The target is 8-oxo-dGTP diphosphatase from Lachnospiraceae.

Target sequence: MYVNEMTELMNICMIYDNHGNVLLQNRRKKNWAGVAFPGGHVEKGEALVPSVIREIKEETGLDIREVKLCGVKEWFRDGVRCMVFFYKTSCFSGTLQSSEEGEVFWAPIDKISEYPLAKDFEKNLELFHSEEISELFYEAGEKHILKKY

Starting nanobody, numbered sequentially along the chain: QVQLQESGGGLVQAGGSLRLSCAASGRTSSLAAIGWFRQAPGKEREFVAAIIRVIDLTKYVDSVKGRFTISRDNSKNTVYLEMNSLKPEDTAVYYCGAKDLYGGITSNPGAYNYWGQGTQVTVSS

Computed backbone of the complex, before any changes:
């Protein structure tokens, strides 16, 4: 007998060019905004690739293509398995437009440390460049132990 | 901890070719860039080439563009420097370096967290 599990599905996309730049988003909040890659929630019944394309269009104005799934990050919150699917692409077109979720801008990867990066930003980058892992799994419980697969 | 091991150095005639290897071992999944630097006698360590792994971008110092190629092994944590059309002024000890994300500019040796022992390249006329 299979047991259903409650899930919350999300995505992010690292968009990069041939000049060493990546597209970042500065989320606006009172006092602080964390800098991260743009992304959002997968809607009910929505396929994963169409979802990330839609989110990037809504948040950045860009039309992206040829997205590559690089891995997943998982944790548990209130009995729900939360999953973020990490995509990357260098295939984009259109004109940048920031949204209500925050300002979007190009930044050189060599200068990434000059920004107030969101929590775990560096750890998440492992999914984009490591050929040995494809999953960051945070165990349920108070310790939130990280396992890499 | 990360360990870096260079190999492939040696003596070669001007106009010749040589291929250096840098094998990275240990906890390498966090490394953002791997690069080659060189140090000639009486000179400071200078940037040669690097790969920024996150976006798979290569960078070169101008003096080696078109002659040197940096690449990586698809299935291993090994980075190569193919050196063609070698000149006597390329003579140096070549060092492999690796950095994590907060290390700063990829061409700056001060940004690198890990270093190999170096391998000698000697180009005779």
């Amino acid at each position: 007998m299979y047991v259903n599990e409650m899930t919350e599905l999300m995505n992010i996309c690292m968009i990069y060019d041939n000049h060493g730049n990546v597209l970042l988003q500065n989320r606006r909040k009172k006092n602080w905004a964390g800098v991260a890659f743009p992304g959002g929630h997968v809607e009910k019944g929505e396929a994963l690739v169409p979802s990330v394309i839609r989110e990037i269009k809504e948040e950045t104005g860009l039309d992206i293509r040829e997205v590559k799934l690089c891995g997943v990050k998982e944790w548990f919150r209130d009995g729900v398995r939360c999953m973020v699917f990490f995509y990357k692409t260098s295939c984009f077109s259109g004109t940048l437009q920031s949204s209500e979720e925050g300002e979007v801008f190009w930044a050189p990867i060599d200068k990434i440390s000059e920004y107030p990066l969101a929590k775990d930003f560096e750890k998440n980058l492992e999914l984009f460049h490591s050929e040995e892992i494809s999953e960051l799994f945070y165990e349920a419980g108070e310790k939130h132990i990280l396992k890499k697969y | 901890q990360v360990q870096l091991q260079e190999s492939g150095g040696g003596l070669v005639q001007a106009g010749g070719s040589l291929r250096l290897s840098c094998a990275a071992s240990g906890r390498t999944s966090s490394l953002a860039a791997i690069g080659w630097f060189r140090q000639a006698p009486g000179k400071e360590r200078e940037f040669v080439a690097a790969i920024i792994r996150v976006i798979d971008l290569t960078k070169y110092v101008d003096s080696v563009k078109g002659r040197f190629t940096i690449s990586r092994d698809n299935s291993k944590n090994t980075v190569y420097l193919e050196m063609n059309s070698l000149k006597p002024e390329d003579t140096a000890v070549y060092y492999c370096g690796a950095k994590d994300l907060y290390g700063g500019i990829t061409s700056n040796p001060g940004a690198y967290n890990y270093w190999g022992q170096g391998t000698q390249v000697t180009v005779s006329s």

All structures and binding effects here are computed, not measured.

The first variant is L31I+L57Y. Binder Leu31 in CDR1 hydrogen-bonds through its backbone to target His129, while Leu57 in CDR2 grazes the target loop of Asn18, His19 and Gly20. The pair is expected to help and becomes the parent, the design on which further substitutions are made. Ile31 keeps the backbone bond, and Tyr57 packs against the loop and bonds to the His19 backbone. A broad ring plausibly covers this loop better, though the two effects are not separated here.

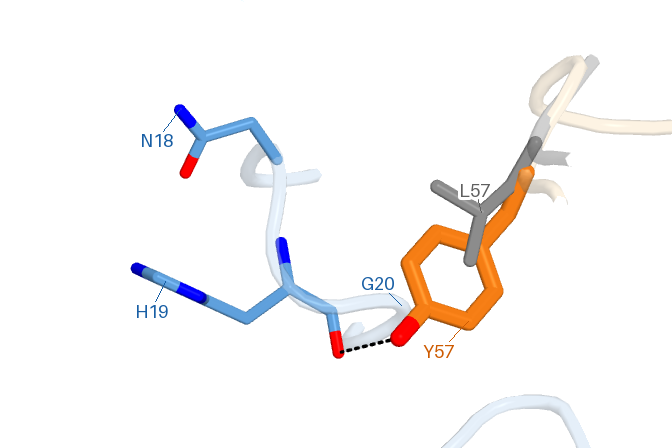
L57Y beside target Asn18, His19 and Gly20, with the old side chain gray, the new one orange and target residues blue. Dashes in these pictures mark polar contacts in a single prediction; some don't hold up in repeat predictions, and the text doesn't count them.

T28N+I55W changes Thr28, which brushes target Glu132, and Ile55, which nestles against target Met14, Tyr16, Gly20 and Ile109. It is predicted to be very harmful. No reliable binding pose emerges, perhaps because tryptophan is too large for this mostly hydrophobic patch.

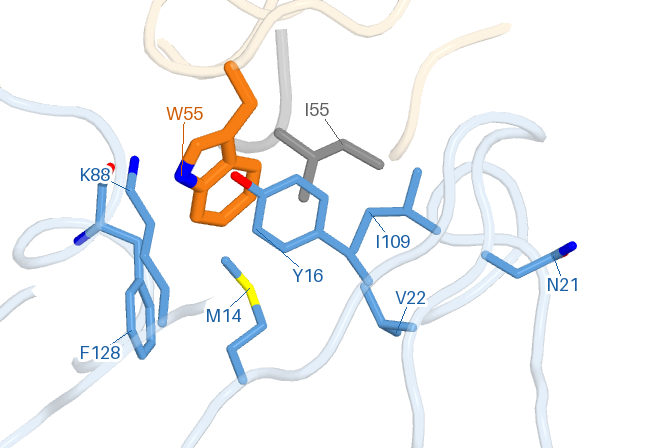
I55W overlaid on the parent's pose, near target Met14, Tyr16 and Ile109.

V54F+I55L alters the same isoleucine and its neighbor Val54, which rests on target Met14, Ile109, Phe128 and His129. This is expected to hurt badly, and the binder cannot be placed with confidence. Both new residues are hydrophobic, so size or shape is the likelier problem.

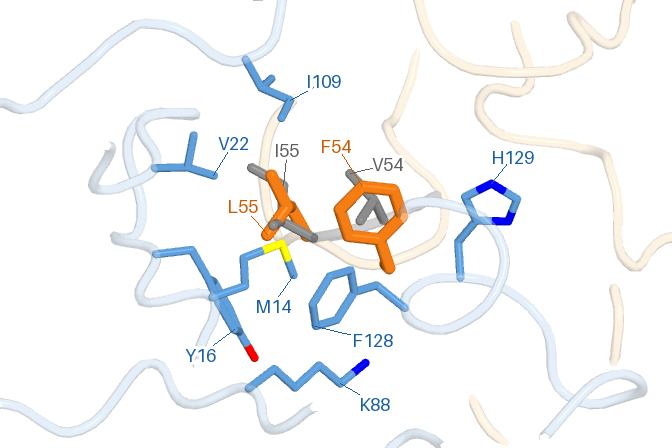
V54F+I55L among target Met14, Tyr16, Ile109, Phe128 and His129.

In S30M+I31E, the original Ser30 lightly touches target Glu126 and His129, and Ile31 makes the backbone bond to His129. The prediction is strongly harmful, with no dependable pose. The new glutamate may be repelled by target Glu126 and Glu131, but the methionine could also be responsible.

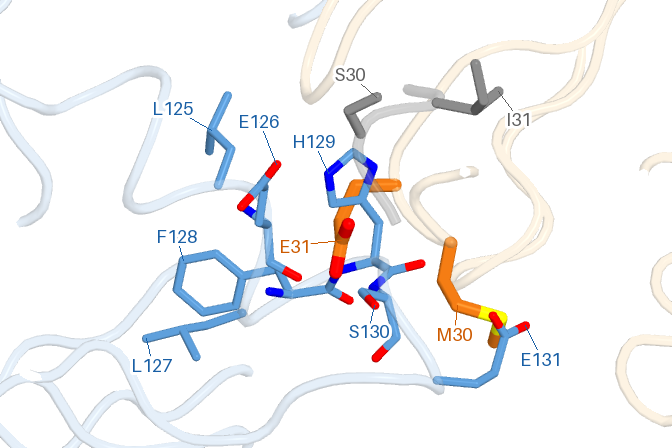
S30M+I31E overlaid on the parent's pose, near target Glu126, His129 and Glu131.

S29G+R53I replaces Ser29, here only skimming target Glu126, His129 and Ser130, and Arg53, which lies against His129 and bonds to its backbone. The pair is predicted to be harmless but brings no gain, so the parent stays. Ile53 still packs against His129, although hydrogen bonds from binder positions 53, 57 and 106 disappear. Packing may be the more important part of the arginine's role.

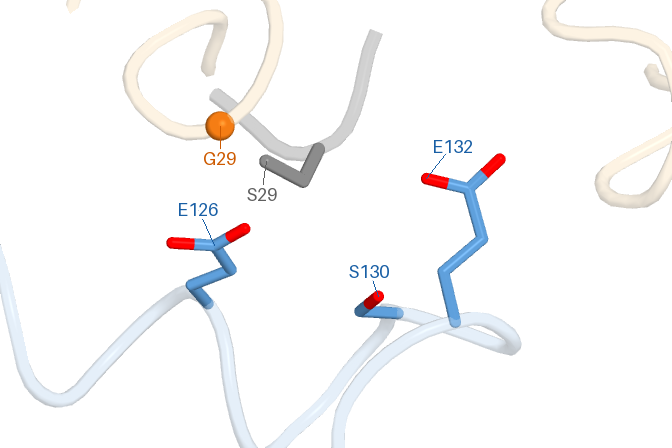
S29G beside target Glu126, Ser130 and Glu132.

V54A trims the valine that contacts target Met14, Ile109, Phe128 and His129. This single substitution is expected to help, and the variant becomes the parent. Ala54 retains the Phe128 and His129 contacts and gains a backbone hydrogen bond to target Lys88, while binder Ile52 and Thr106 let go of target Asp110. The smaller side chain probably lets the CDR2 backbone settle closer.

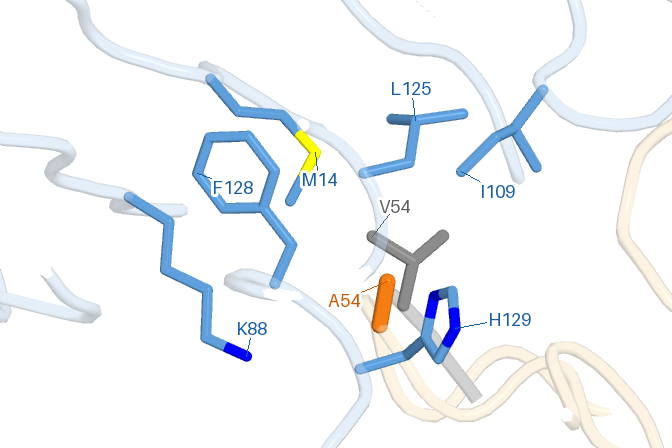
V54A among target Met14, Lys88, Phe128 and His129.

Next comes S29T+L101Q. In this parent Ser29 hydrogen-bonds to target Glu126 and, through its backbone, to His129, while Leu101 in CDR3 has no lasting contact. The variant is predicted to be very harmful. Neither new residue holds the target, the binder shifts, and its Arg53 and Ala54 lose contacts around target His129. Threonine's extra methyl may fit poorly, though an indirect effect of Gln101 is possible.

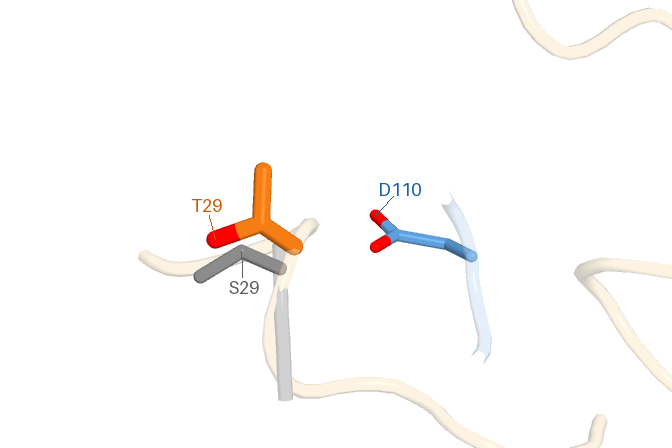
S29T with target Asp110, the parent overlaid on the variant's pose.

I31L restores the starting residue where Ile31 now only grazes target His129. Binding is expected to be unchanged, and the parent is kept. Leu31 makes the backbone bond to His129, which needs no particular side chain. This points to Tyr57 as the likelier source of the first variant's gain.

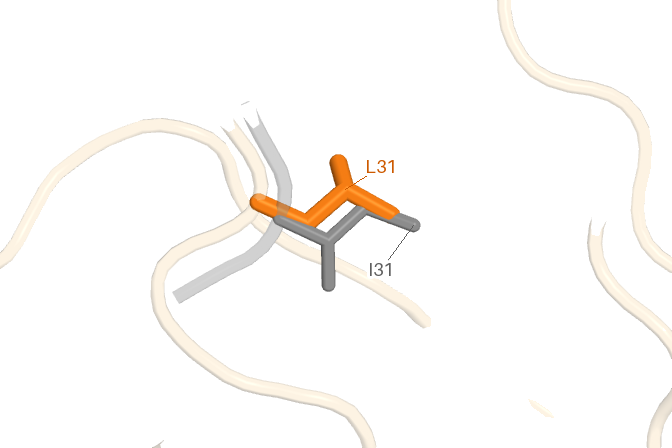
I31L, with no target residue close enough to be drawn.

I55M+Y57P replaces Ile55 on the hydrophobic patch and Tyr57 on the target's Asn18 to Gly20 loop. Together they are expected to hurt severely, and no credible pose is found. Proline removes the ring and restricts the backbone, while methionine is more flexible than isoleucine, so either could unsettle CDR2.

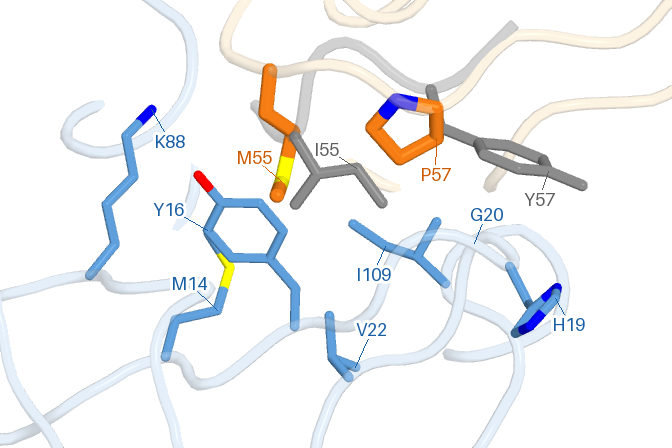
I55M+Y57P overlaid on the parent's pose, near target Met14, Tyr16, His19 and Gly20.

Y57H+Y102F exchanges that same Tyr57 and CDR3's Tyr102, which leans on target Leu125. This too is predicted to be very harmful. The pose is too uncertain for contacts to explain why, but it suggests that an aromatic ring alone is not enough at one or both positions.

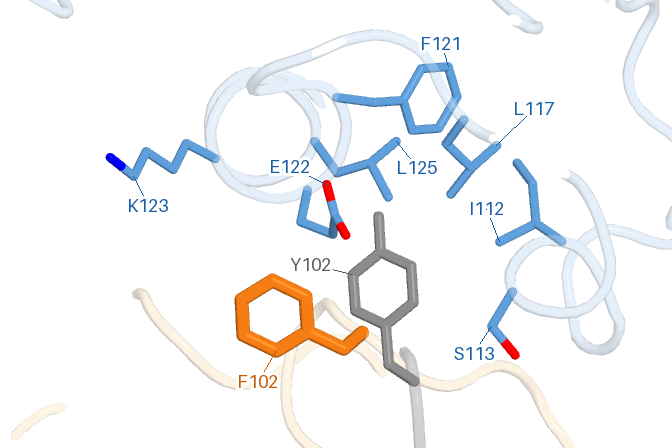
Y102F overlaid on the parent's pose, near target Ile112, Glu122 and Leu125.

G103S+I105E changes CDR3 at Gly103, which has no stable contact, and Ile105, which brushes target Asp110. The pair is predicted to be helpful and is carried into a new parent. Ser103 packs against target Ser113 and bonds to its backbone, and binder Gly104 and Thr106 gain hydrogen bonds to Asp110. These bonds seem to outweigh placing Glu105 near the like charge of Asp110, so the glutamate itself need not be beneficial.

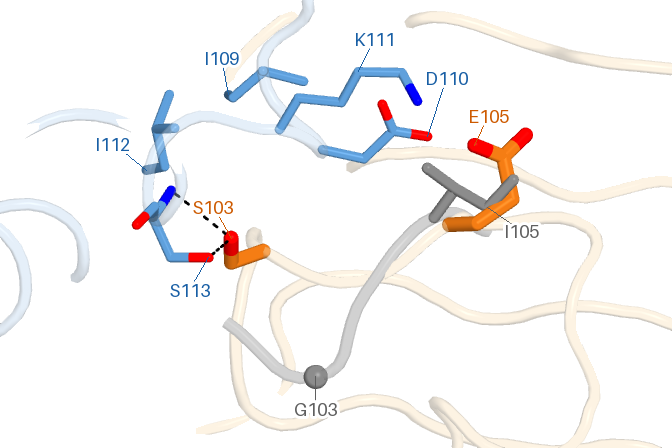
G103S+I105E near target Asp110 and Ser113, the parent overlaid on the variant's pose.

S29R+I55Y swaps the serine bonded to target Glu126 and His129, along with the isoleucine on the hydrophobic patch. It is expected to hurt greatly. Arg29 trades the Glu126 bond for a salt bridge to target Glu132. Tyr55 bonds to the backbone of target Gly20 and Asn21 but leaves Met14 and Ile109. The new polar contacts apparently cannot repay what is lost.

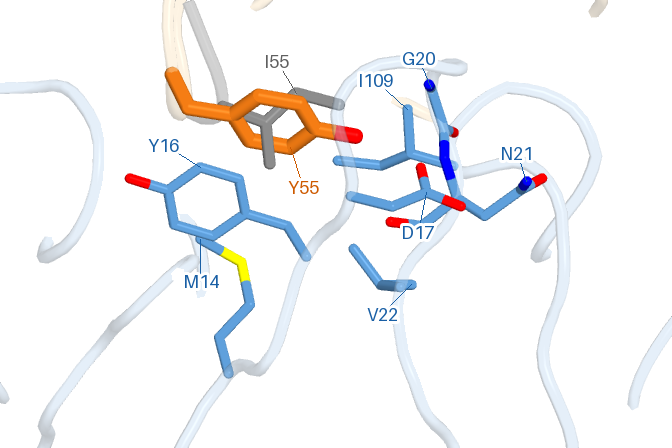
I55Y among target Met14, Tyr16, Gly20, Asn21 and Ile109.

I31L returns on the current parent, where the Ile31 backbone bonds to target His129. It is predicted to be harmless and is not adopted. Leu31 makes the same bond, so the two side chains look interchangeable.

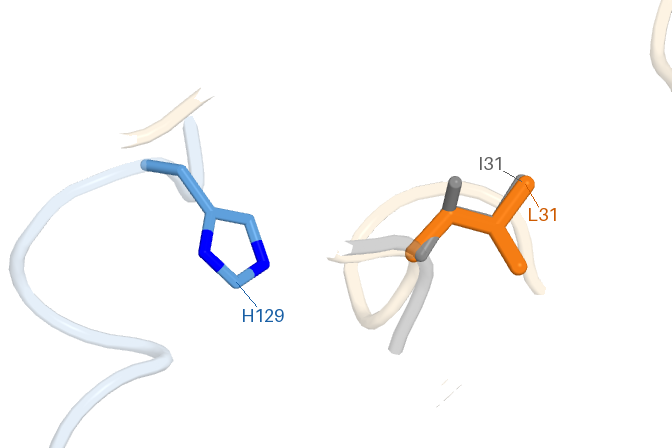
I31L beside target His129.

S29P+R53G removes Ser29 and Arg53, both bonded to target His129, with the serine also holding Glu126. The variant is expected to hurt. Neither replacement keeps a steady contact. Unlike the tolerated isoleucine at 53, glycine offers nothing to pack, and proline at 29 lacks both a hydroxyl and a backbone NH. Either loss could matter.

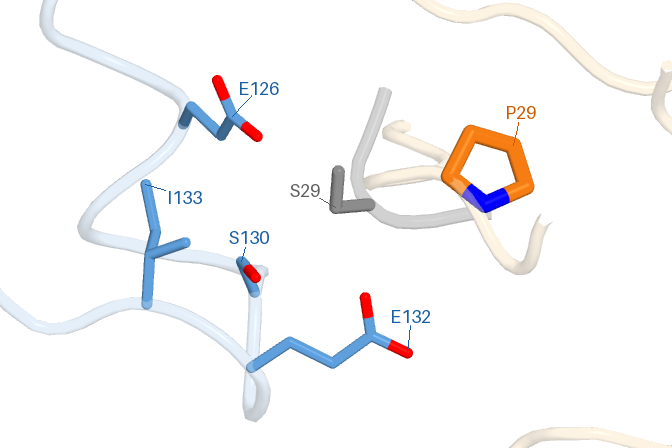
S29P near target Glu126, Ser130, Glu132 and Ile133.

S30T+I55K alters Ser30, at the fringe of target Glu126 and His129, and Ile55 on the patch around target Met14. A very harmful effect is predicted, with no trustworthy pose. Burying lysine's charge among hydrophobic residues is a likely cause, although Thr30 is not tested alone.

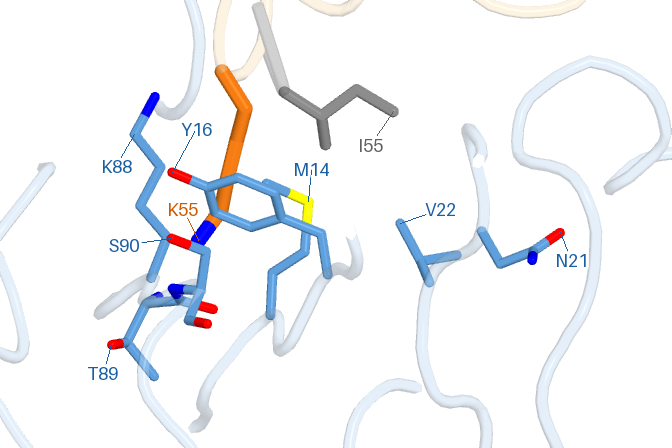
I55K overlaid on the parent's pose, near target Met14, Tyr16 and Lys88.

I55F+K59Y changes Ile55 again, together with Lys59, which forms a salt bridge to target Asp110. The combination is predicted to be harmless, and the parent stands. Phe55 keeps all of isoleucine's partners and adds target Val22, whereas Tyr59 only skims Ile109 and Asp110. The patch seems to accept a nonpolar ring. Either the salt bridge is dispensable or better packing offsets its loss.

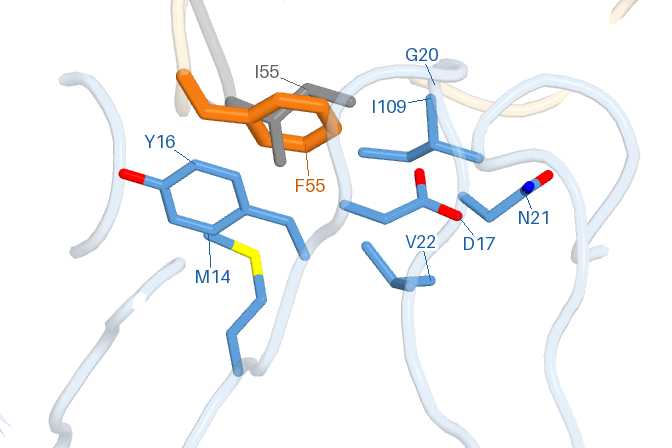
I55F among target Met14, Tyr16, Gly20, Val22 and Ile109.

Y57Q+S103L replaces the tyrosine on the target's Asn18 to Gly20 loop and the serine bonded to target Ser113. It is expected to hurt a great deal. Gln57 bonds to the backbone of target Asp17 and Gly20 but packs only against Asn18. Leu103 touches Ser113 without a hydrogen bond, and binder Gly104 loses its bond to Asp110. Poorer loop coverage and a loosened CDR3 may both contribute.

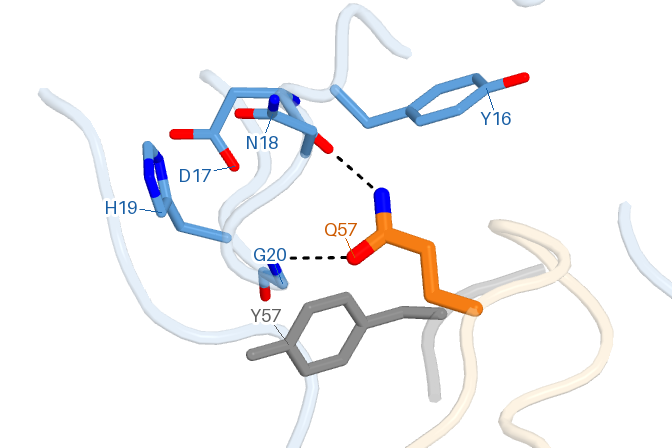
Y57Q beside target Asp17, Asn18, His19 and Gly20.

The best design overall carries L31I+V54A+L57Y+G103S+I105E. It is predicted to bind far better than the start, with a confidently modelled interface.

Its sequence: QVQLQESGGGLVQAGGSLRLSCAASGRTSSIAAIGWFRQAPGKEREFVAAIIRAIDYTKYVDSVKGRFTISRDNSKNTVYLEMNSLKPEDTAVYYCGAKDLYSGETSNPGAYNYWGQGTQVTVSS

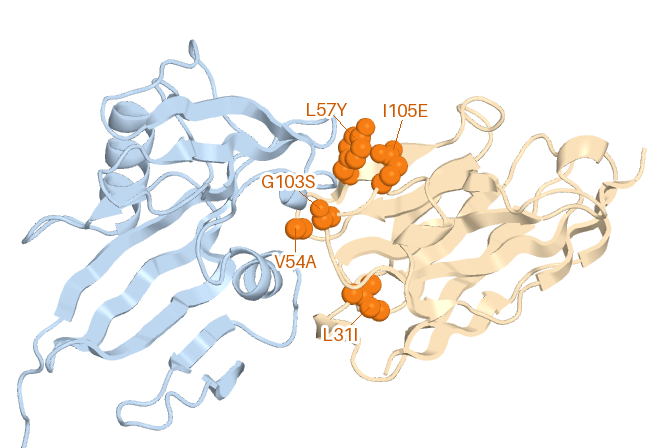
The final complex, with the target pale blue, the binder pale orange and side chains that differ from the start as orange spheres.

Against this target, the predictions favor a closely fitted CDR2. That means a small alanine at binder position 54 and a nonpolar isoleucine at 55 against target Met14, Tyr16 and Ile109, with phenylalanine a possible alternative. Tyrosine at 57 covers the target's Asn18 to Gly20 loop, and position 53 appears to need a side chain that packs against target His129.

Around this core, they favor Ser29 bonding to target Glu126 and His129, with either isoleucine or leucine at 31. In CDR3, they favor Tyr102 against target Leu125 and His129, Ser103 bonding to target Ser113, and Gly104 and Thr106 holding target Asp110.

The predictions disfavor bulk at 54, tryptophan or polar and charged residues at 55, an acid at 31, threonine, arginine or proline at 29, and replacing Tyr57. Each of these warnings comes from paired substitutions, so the blame on any single residue remains an inference.